Student: The target is a DUF551 domain-containing protein from Pseudomonadota, possibly just one domain of it: MNSWQPIATAPKDGTEILLFRSACVLDGEAVASRVTSGAWIEWQKTASEYHGTTGEYLGTSVQDEGASWMSWDGGFRYDAPPTHWMPLPDGPAQPPAMTGRESPE

The starting antibody Fv is: VH: QVQLQESGPGLVEPSGTLSLTCAVSGGSTIDDFWWTWVRQTPGTGLEWIGEINDKGSTSYNPSLKSRVTISVDKSKNQFSLKLSSVIAADTAAYYCAREVMPFSLFDYWGQGTLVTVSS VL: DIQMTQSPSSLSASVGDRVSITCRASQNIGIYLNWYQQKPGKAPKLLINAASNLQSGVPSRVSGSGSGTDFTLTISSLQSEDFATYYCQQTYIDPFTFGQGTKVEIK

A model of the two together, with the target as the first chain:
């Protein structure tokens, strides 16, 4: 039986899981609790580098980086992270493949 | 509710310095976000100027980089823009905005302030 | 810099119409694209983040799709409050460039 567990025990390896955040105050406004699916994702913010004298484009560098719980609907704020998780449930049971051995009954 | 408000002189003489401040209020602090300046003219449209995070790390549009300084004052919950050596083409509406990582979510904007460069 | 090209530059439509606005990036930007609505005298209002993530308070008739270089903003049944100018913005790499805008006008 799957049940909600504290987020501290969640896998941080990119496995997709269900995520729950309790109701909270965000940016001075009350927000309802939230359930969605997501994973722990490492992210980087990159910036363009240019030669100080010639202006030549030199490539990119990492300007900021971190990790966060990410969901299909955008991600969780640093100050309003998910509080619980559980494994994705299995889908509904599928009928067995018809192999000629099964009775229609 | 989070509010951003630009302030500063609306008229700047050519070759002078454009100086704006964005005050942040209503449930947000400078911490944990990136803070952005954008300007808009009918001729050039919307143009990203640059941004700063709460630790003072900056990124500037290369077209403006030699003239732009963005800074943060955490004690006043404000960040600012200075654009030096201004010309007529710098006449624009200037907006400040909050940027939330990781996907650069620009969720709150100031109402904008018009700055005119004219003698 | 990544050039963002919107199409069309303007369109006329009636309440109840389905409208679509396209945005093309000059290189692959993944899903790093925002859509904004702007009315005269107002700041841009964020509608869509990361190509498809609808912002809180934005009506469900508004949607975004696409990845890579081609992106679409769709309003499924245009309402009177939707007459505005719409902008896309790439957030893949600085400078974070905007499209030139699409003005949606009544009739």
């Amino acid at each position: 039986m799957n049940s909600w567990q504290p987020i501290a025990t969640a896998p941080k390896d990119g496995t997709e899981i269900l995520l729950f955040r309790s109701a909270c105050v965000l940016d001075g406004e009350a927000v309802a609790s939230r359930v969605t699916s997501g994973a722990w994702i490492e992210w980087q913010k990159t910036a363009s580098e240019y030669h100080g004298t010639t202006g030549e484009y030199l490539g990119t560098s990492v300007q900021d980086e971190g990790a966060s719980w990410m969901s299909w609907d955008g991600g969780f704020r640093y100050d309003a992270p998910p509080t619980h998780w559980m494994p994705l449930p299995d889908g509904p049971a599928q009928p067995p493949a018809m192999t000629g051995r099964e009775s229609p009954e | 509710q989070v509010q951003l408000q630009e302030s500063g002189p609306g008229l700047v003489e050519p070759s002078g310095t454009l100086s704006l401040t964005c005050a942040v209020s209503g449930g947000s602090t400078i911490d944990d976000f990136w803070w952005t300046w954008v300007r808009q003219t009918p001729g050039t449209g919307l143009e990203w100027i640059g941004e700063i995070n709460d630790k003072g790390s900056t990124s500037y549009n290369p077209s403006l980089k030699s003239r732009v300084t963005i800074s943060v004052d955490k004690s006043k919950n404000q960040f600012s823009l200075k654009l030096s050596s201004v010309i007529a083409a710098d006449t624009a509406a200037y907006y400040c905005a909050r940027e939330v990582m990781p996907f650069s979510l620009f969720d709150y904007w100031g109402q904008g302030t018009l700055v005119t460069v004219s003698s | 810099d990544i050039q963002m090209t919107q199409s069309p530059s303007s369109l006329s439509a009636s309440v109840g119409d389905r409208v679509s606005i396209t945005c093309r990036a000059s290189q692959n930007i993944g899903i790093y694209l925002n859509w904004y609505q702007q009315k005269p005298g107002k700041a841009p209002k964020l509608l869509i983040n990361a190509a498809s993530n609808l912002q809180s308070g934005v009506p469900s008739r508004v949607s975004g799709s696409g990845s890579g270089t081609d992106f679409t903003l769709t309003i499924s049944s245009l309402q009177s409050e939707d007459f505005a100018t719409y902008y896309c913005q790439q957030t893949y790499i600085d400078p974070f460039t905007f499209g030139q805008g699409t003005k949606v006008e009544i009739k």

Where do they meet?

Tutor: The site spans target strands, including W43 through S48, Q63, D64 and M70, and loops bearing D27, R77 and Y78. Antibody residues are marked heavy or light and numbered sequentially along each chain. Every structure here is modelled, and every verdict on binding is computed from it rather than measured.

Student: What does the first candidate, heavy D32->Y + heavy F33->Y, do?

Tutor: Predicted binding is essentially unchanged. In CDR-H1, heavy Y32 rests against target Y78 as the aspartate did, while heavy Y33 trades packing against target R77 for hydrogen bonds to R77 and D79. The start remains the running best.

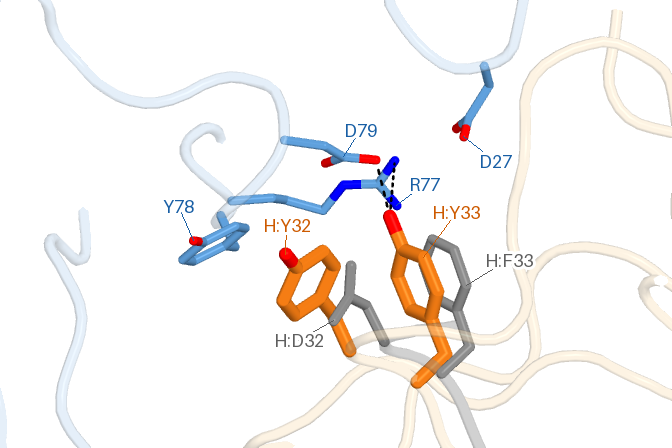
Heavy D32->Y + heavy F33->Y, with old side chains gray, new ones orange, and target D27, R77, Y78 and D79 blue. Each close-up shows one of several predicted models, with close polar atoms joined by dashes; the discussion ignores those that don't recur across predictions.

Student: And heavy W34->Q + light N53->L?

Tutor: This pair is expected to hurt. Heavy W34 lies against target K45, Q63 and D64 and hydrogen-bonds to D64; light N53 contacts target G74. The mutant cannot be placed reliably, so blaming the loss of the broad tryptophan ring is only an inference.

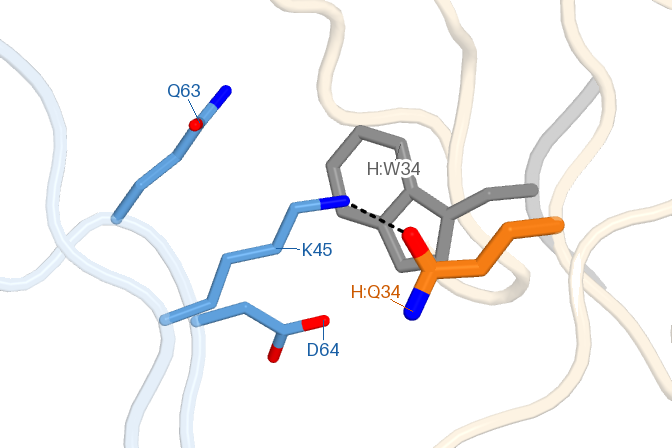
Heavy W34->Q with target K45, Q63 and D64.

Student: What about heavy S59->D + heavy P102->G?

Tutor: It is predicted to be harmless, but no gain, so it is not kept. Heavy D59 settles against target Q63, while glycine gives up heavy P102's packing against target W43 and M70. Other contacts rearrange, and heavy F103 reaching target W43 may partly compensate.

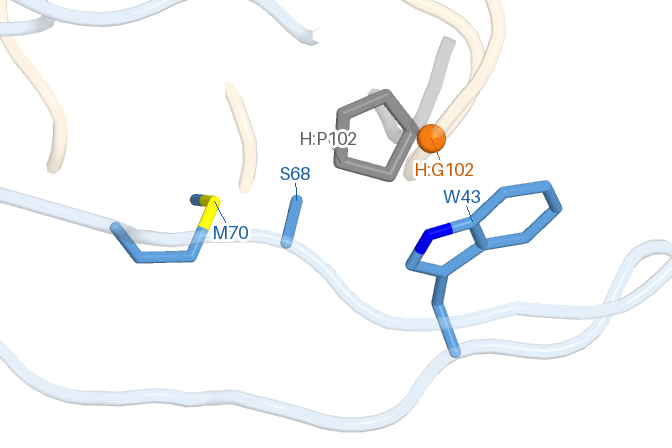
Heavy P102->G with target W43, S68 and M70.

Student: How does heavy D32->V + heavy F33->Q fare?

Tutor: Predicted affinity decreases. The original residues lean on target Y78 and R77, respectively. Glutamine offers arginine neither an aromatic face nor a negative charge, which might matter, but there is no dependable structure to check.

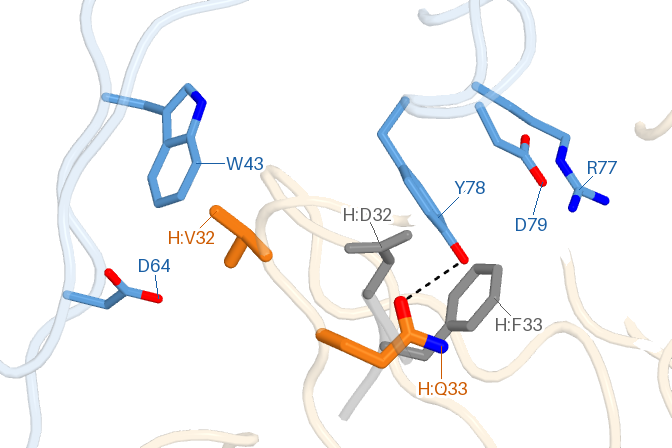
Heavy D32->V + heavy F33->Q with target R77, Y78 and D79.

Student: And heavy S104->F + heavy D107->S?

Tutor: That candidate is inferior by the score. In CDR-H3, heavy S104 grazes target K45, and heavy D107 sits near the likewise negative target D27. Crowding by phenylalanine could outweigh any relief of repulsion, though the new arrangement is uncertain.

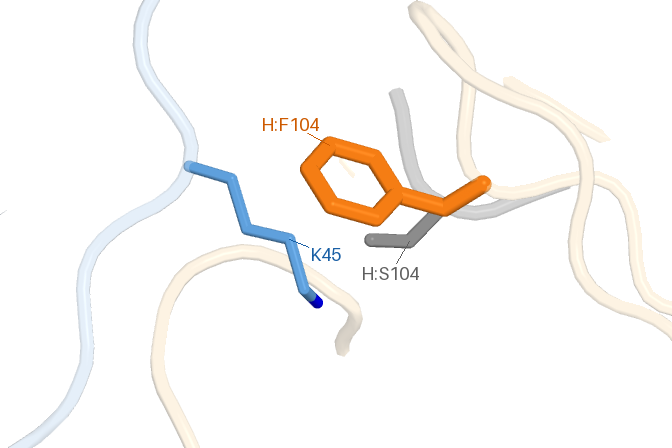
Heavy S104->F with target K45.

Student: What comes of heavy D32->G + heavy F33->D?

Tutor: Predicted binding is improved, making this the running best. Heavy D33 forms a salt bridge with target R77, where phenylalanine only packed. Heavy G32 nearly loses touch with target Y78, but heavy D31 gains a backbone hydrogen bond to it. Charge pairing and glycine's flexibility may both contribute.

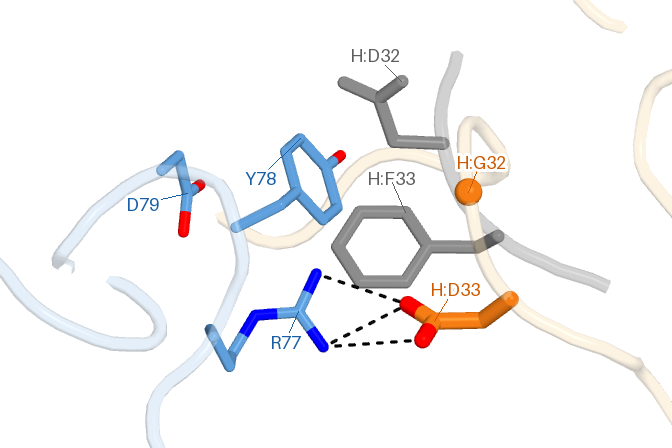
Heavy D32->G + heavy F33->D with target R77, Y78 and D79.

Student: What about light D94->A + light F96->W?

Tutor: Predicted affinity increases, and both CDR-L3 mutations are carried forward. Light D94's side-chain hydrogen bonds to target S48 give way to backbone pairing of light A94 with target T46 and S48, which suits a strand. Light W96 presses against target K45, which the smaller phenylalanine scarcely reached. Light D1 also gains a hydrogen bond to target Y50, while heavy contacts with target Q63 fall away. Neither mutation can take sole credit.

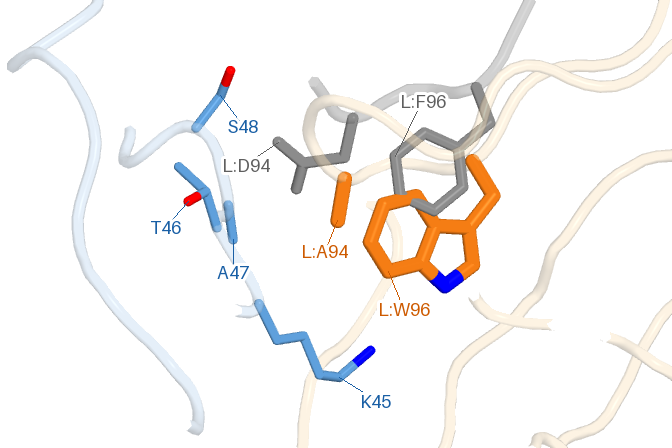
Light D94->A + light F96->W with target K45, T46, A47 and S48.

Student: And heavy G26->Q + heavy E51->P?

Tutor: Predicted binding is sharply reduced. Heavy G26 only brushes target D27 and G28, but heavy E51 makes a salt bridge with target K45. Proline removes that charge and may distort the backbone, although no trustworthy pose emerges to confirm it.

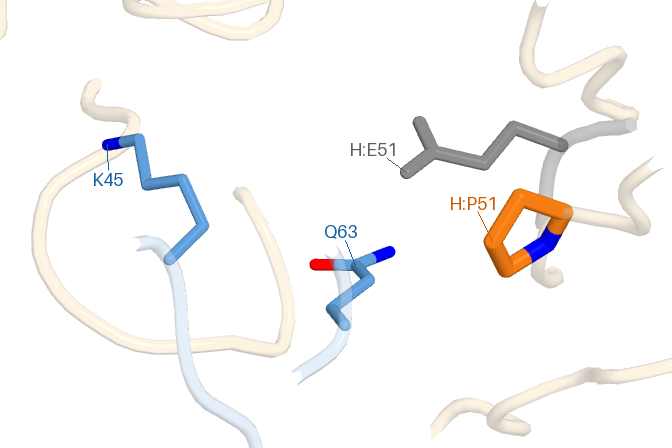
Heavy E51->P with target K45 and Q63.

Student: How does heavy P102->Y + light I93->Y compare?

Tutor: It is far inferior by the score. Heavy P102 nestles against target W43 and M70, and light I93 against target T46, A47, S48 and T60. Tyrosine may be too bulky at either spot, but the model cannot settle where this binder sits.

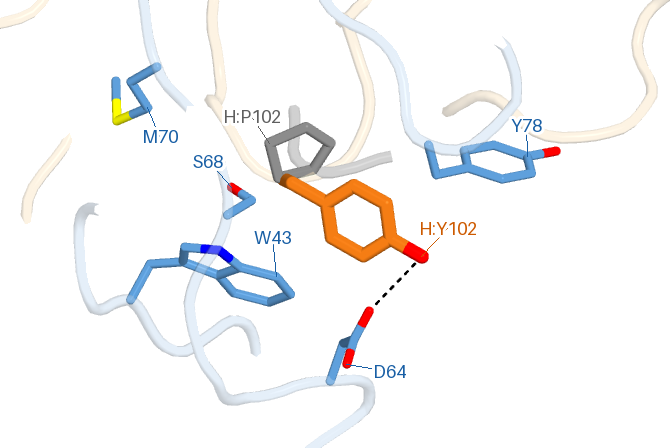
Heavy P102->Y with target W43, S68 and M70.

Student: What does heavy P102->G + heavy Y108->P do?

Tutor: It is predicted to be very harmful. Heavy G102 keeps little contact with target W43 and M70, and heavy P108 loses the tyrosine's packing against target D27. The same glycine was tolerated in another combination, which points toward the new proline without isolating it.

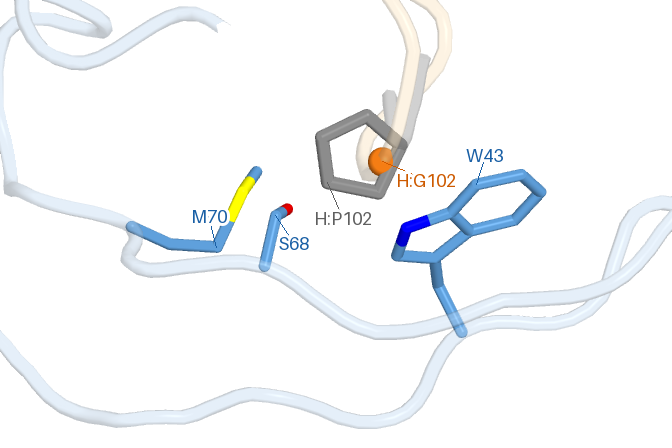
Heavy P102->G with target W43, S68 and M70.

Student: And heavy R98->L + light I93->V?

Tutor: Predicted affinity decreases steeply. Heavy L98 touches target Y78 instead of forming arginine's salt bridge with target D27, and the shorter light V93 misses target T60. The binder shifts, and heavy D33 loses its bridge to target R77. Heavy R98 may therefore be an anchor despite lying near that positive residue.

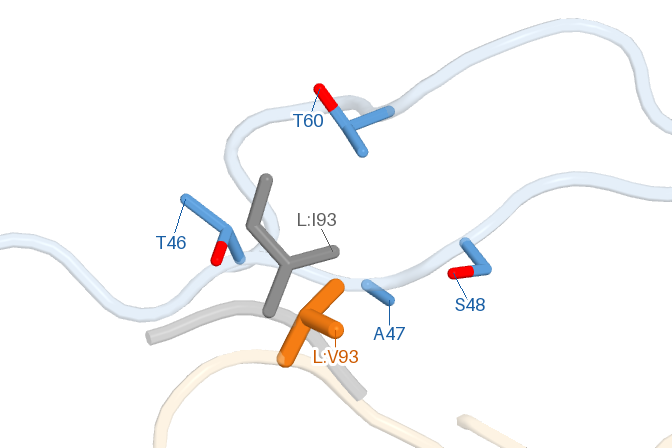
Light I93->V with target T46, A47, S48 and T60.

Student: What about heavy Y108->N + light I93->Y?

Tutor: This is expected to hurt badly. It replaces the ring against target D27 and the isoleucine against the target's T46 to S48 stretch, leaving no reliable pose. Both positions recur in large predicted losses, though always alongside another mutation.

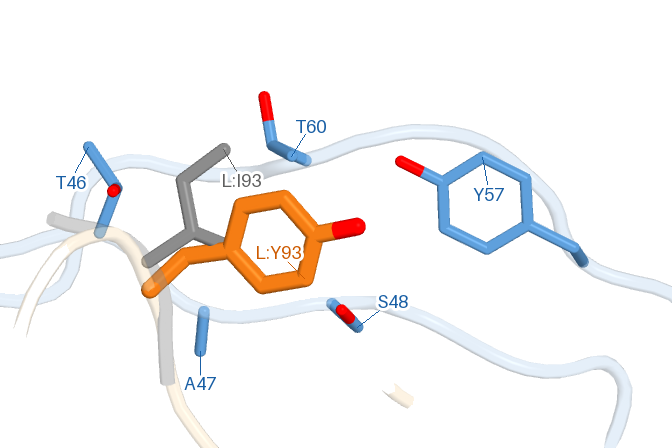
Light I93->Y with target T46, A47, S48, Y57 and T60.

Student: How about heavy M101->E + light N53->L?

Tutor: Predicted affinity holds about level, so the running best stands. Heavy E101 keeps methionine's contact with target W43 and swaps packing against target K45 for a salt bridge, perhaps offset by the cost of burying charge. Light L53 meets target W72 more closely than asparagine did. Its tolerance here suggests that heavy W34->Q drove the second candidate's loss.

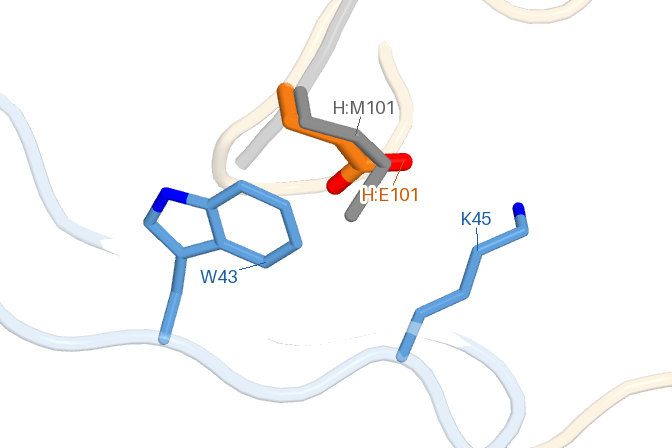
Heavy M101->E with target W43 and K45.

Student: And heavy G27->S + heavy F103->W?

Tutor: Predicted binding is about unchanged, and neither is kept. Heavy S27 loses a faint contact with target G28; heavy W103 retains target M70 and adds G74. Heavy D33 exchanges its bridge to target R77 for packing and a hydrogen bond with Y78, so gains and losses may cancel.

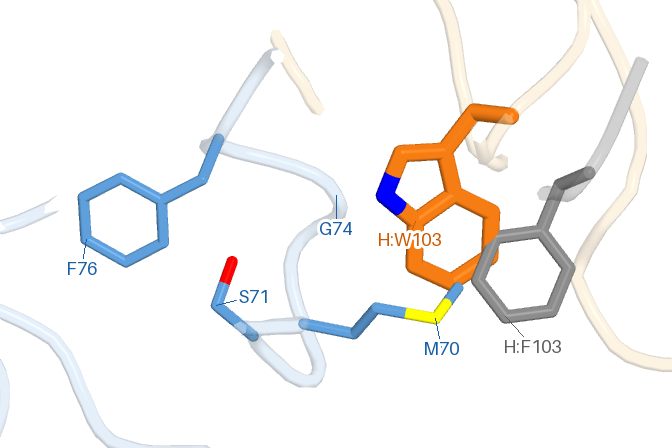
Heavy F103->W with target M70, S71, G74 and F76.

Student: What does heavy S57->K + heavy L105->Y do?

Tutor: It is superior by the score and becomes the running best. In CDR-H2, heavy S57 had no stable target contact, whereas the longer lysine lies along target Q63 and hydrogen-bonds to its backbone. Neither residue at heavy 105 steadily touches the target, though an indirect contribution remains possible.

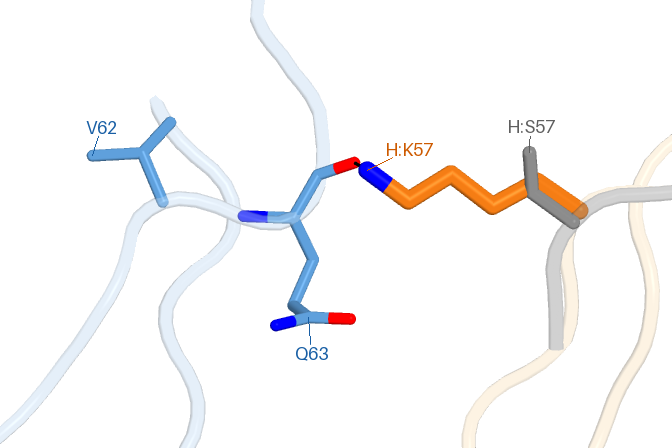
Heavy S57->K with target V62 and Q63.

Student: And heavy G27->K + heavy V100->A?

Tutor: Predicted binding is greatly reduced. The originals merely skim target G28 and R77, and their replacements make no lasting contact, which hardly explains the drop. Elsewhere, heavy Q1 and V2 lose packing against target E29 and D27, and heavy D33 loses its salt bridge, suggesting altered loop shapes.

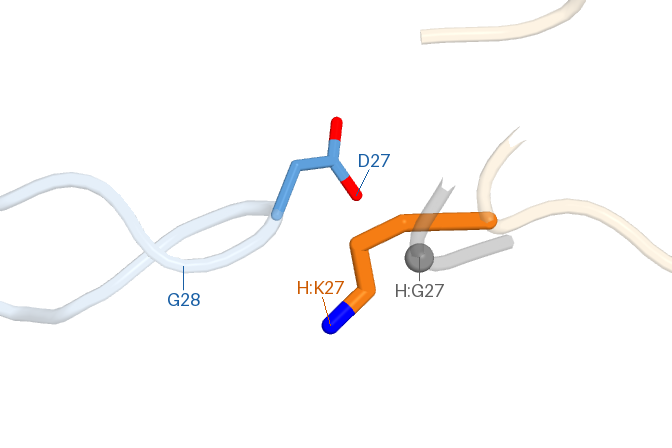
Heavy G27->K with target D27 and G28.

Student: What about heavy G32->D + heavy D33->Y?

Tutor: The pair is predicted to be harmful. Heavy D32 regains packing against target Y78, but heavy Y33 replaces the salt bridge to target R77 with packing and a hydrogen bond. This fits the first candidate, where these same residues only matched the start.

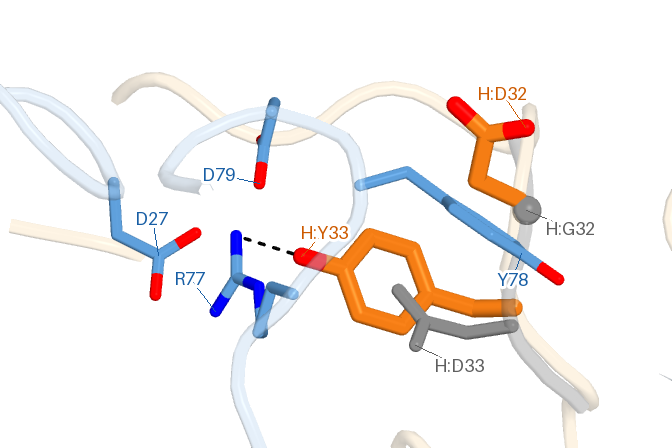
Heavy G32->D + heavy D33->Y with target D27, R77, Y78 and D79.

Student: Which design is best overall?

Tutor: The one carrying heavy D32->G + heavy F33->D + heavy S57->K + heavy L105->Y + light D94->A + light F96->W. It is far superior to the start by the score, with a confidently modelled interface: VH: QVQLQESGPGLVEPSGTLSLTCAVSGGSTIDGDWWTWVRQTPGTGLEWIGEINDKGKTSYNPSLKSRVTISVDKSKNQFSLKLSSVIAADTAAYYCAREVMPFSYFDYWGQGTLVTVSS VL: DIQMTQSPSSLSASVGDRVSITCRASQNIGIYLNWYQQKPGKAPKLLINAASNLQSGVPSRVSGSGSGTDFTLTISSLQSEDFATYYCQQTYIAPWTFGQGTKVEIK

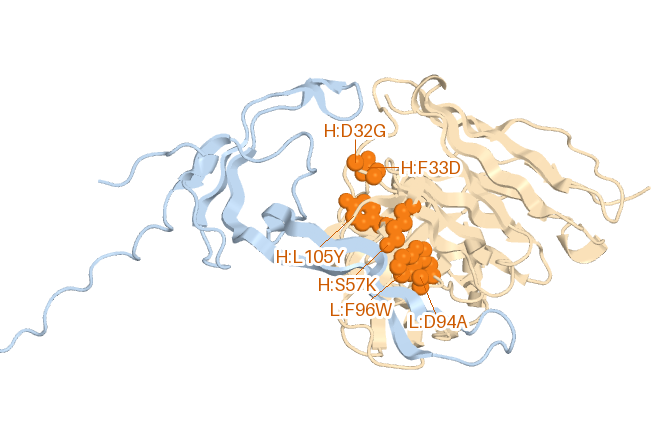
The final complex, target pale blue and binder pale orange, with side chains that differ from the start as orange spheres.

Student: So what does this target want from a binder?

Tutor: The predictions favor matched charges: heavy D33, beside a glycine, for target R77; heavy R98 for target D27; and heavy E51 and E99 for target K45. Another acid near that lysine brings no evident gain.

They also favor broad aromatic rings at heavy W34 and light W96 around target K45, and at heavy Y108 against target D27. Along target T46 to S48, they prefer branched, nonpolar light I93 and small light A94, which pairs through its backbone. Long heavy K57 reaches target Q63, while heavy 101 to 103 cover target W43 and M70 with some latitude.

Because mutations came in pairs, individual roles remain inferences. Still, the predictions argue against proline at heavy 51 or 108, bulky rings at heavy 102, heavy 104 or light 93, and assuming that residues with little target contact, such as heavy G27 and V100, are free to change.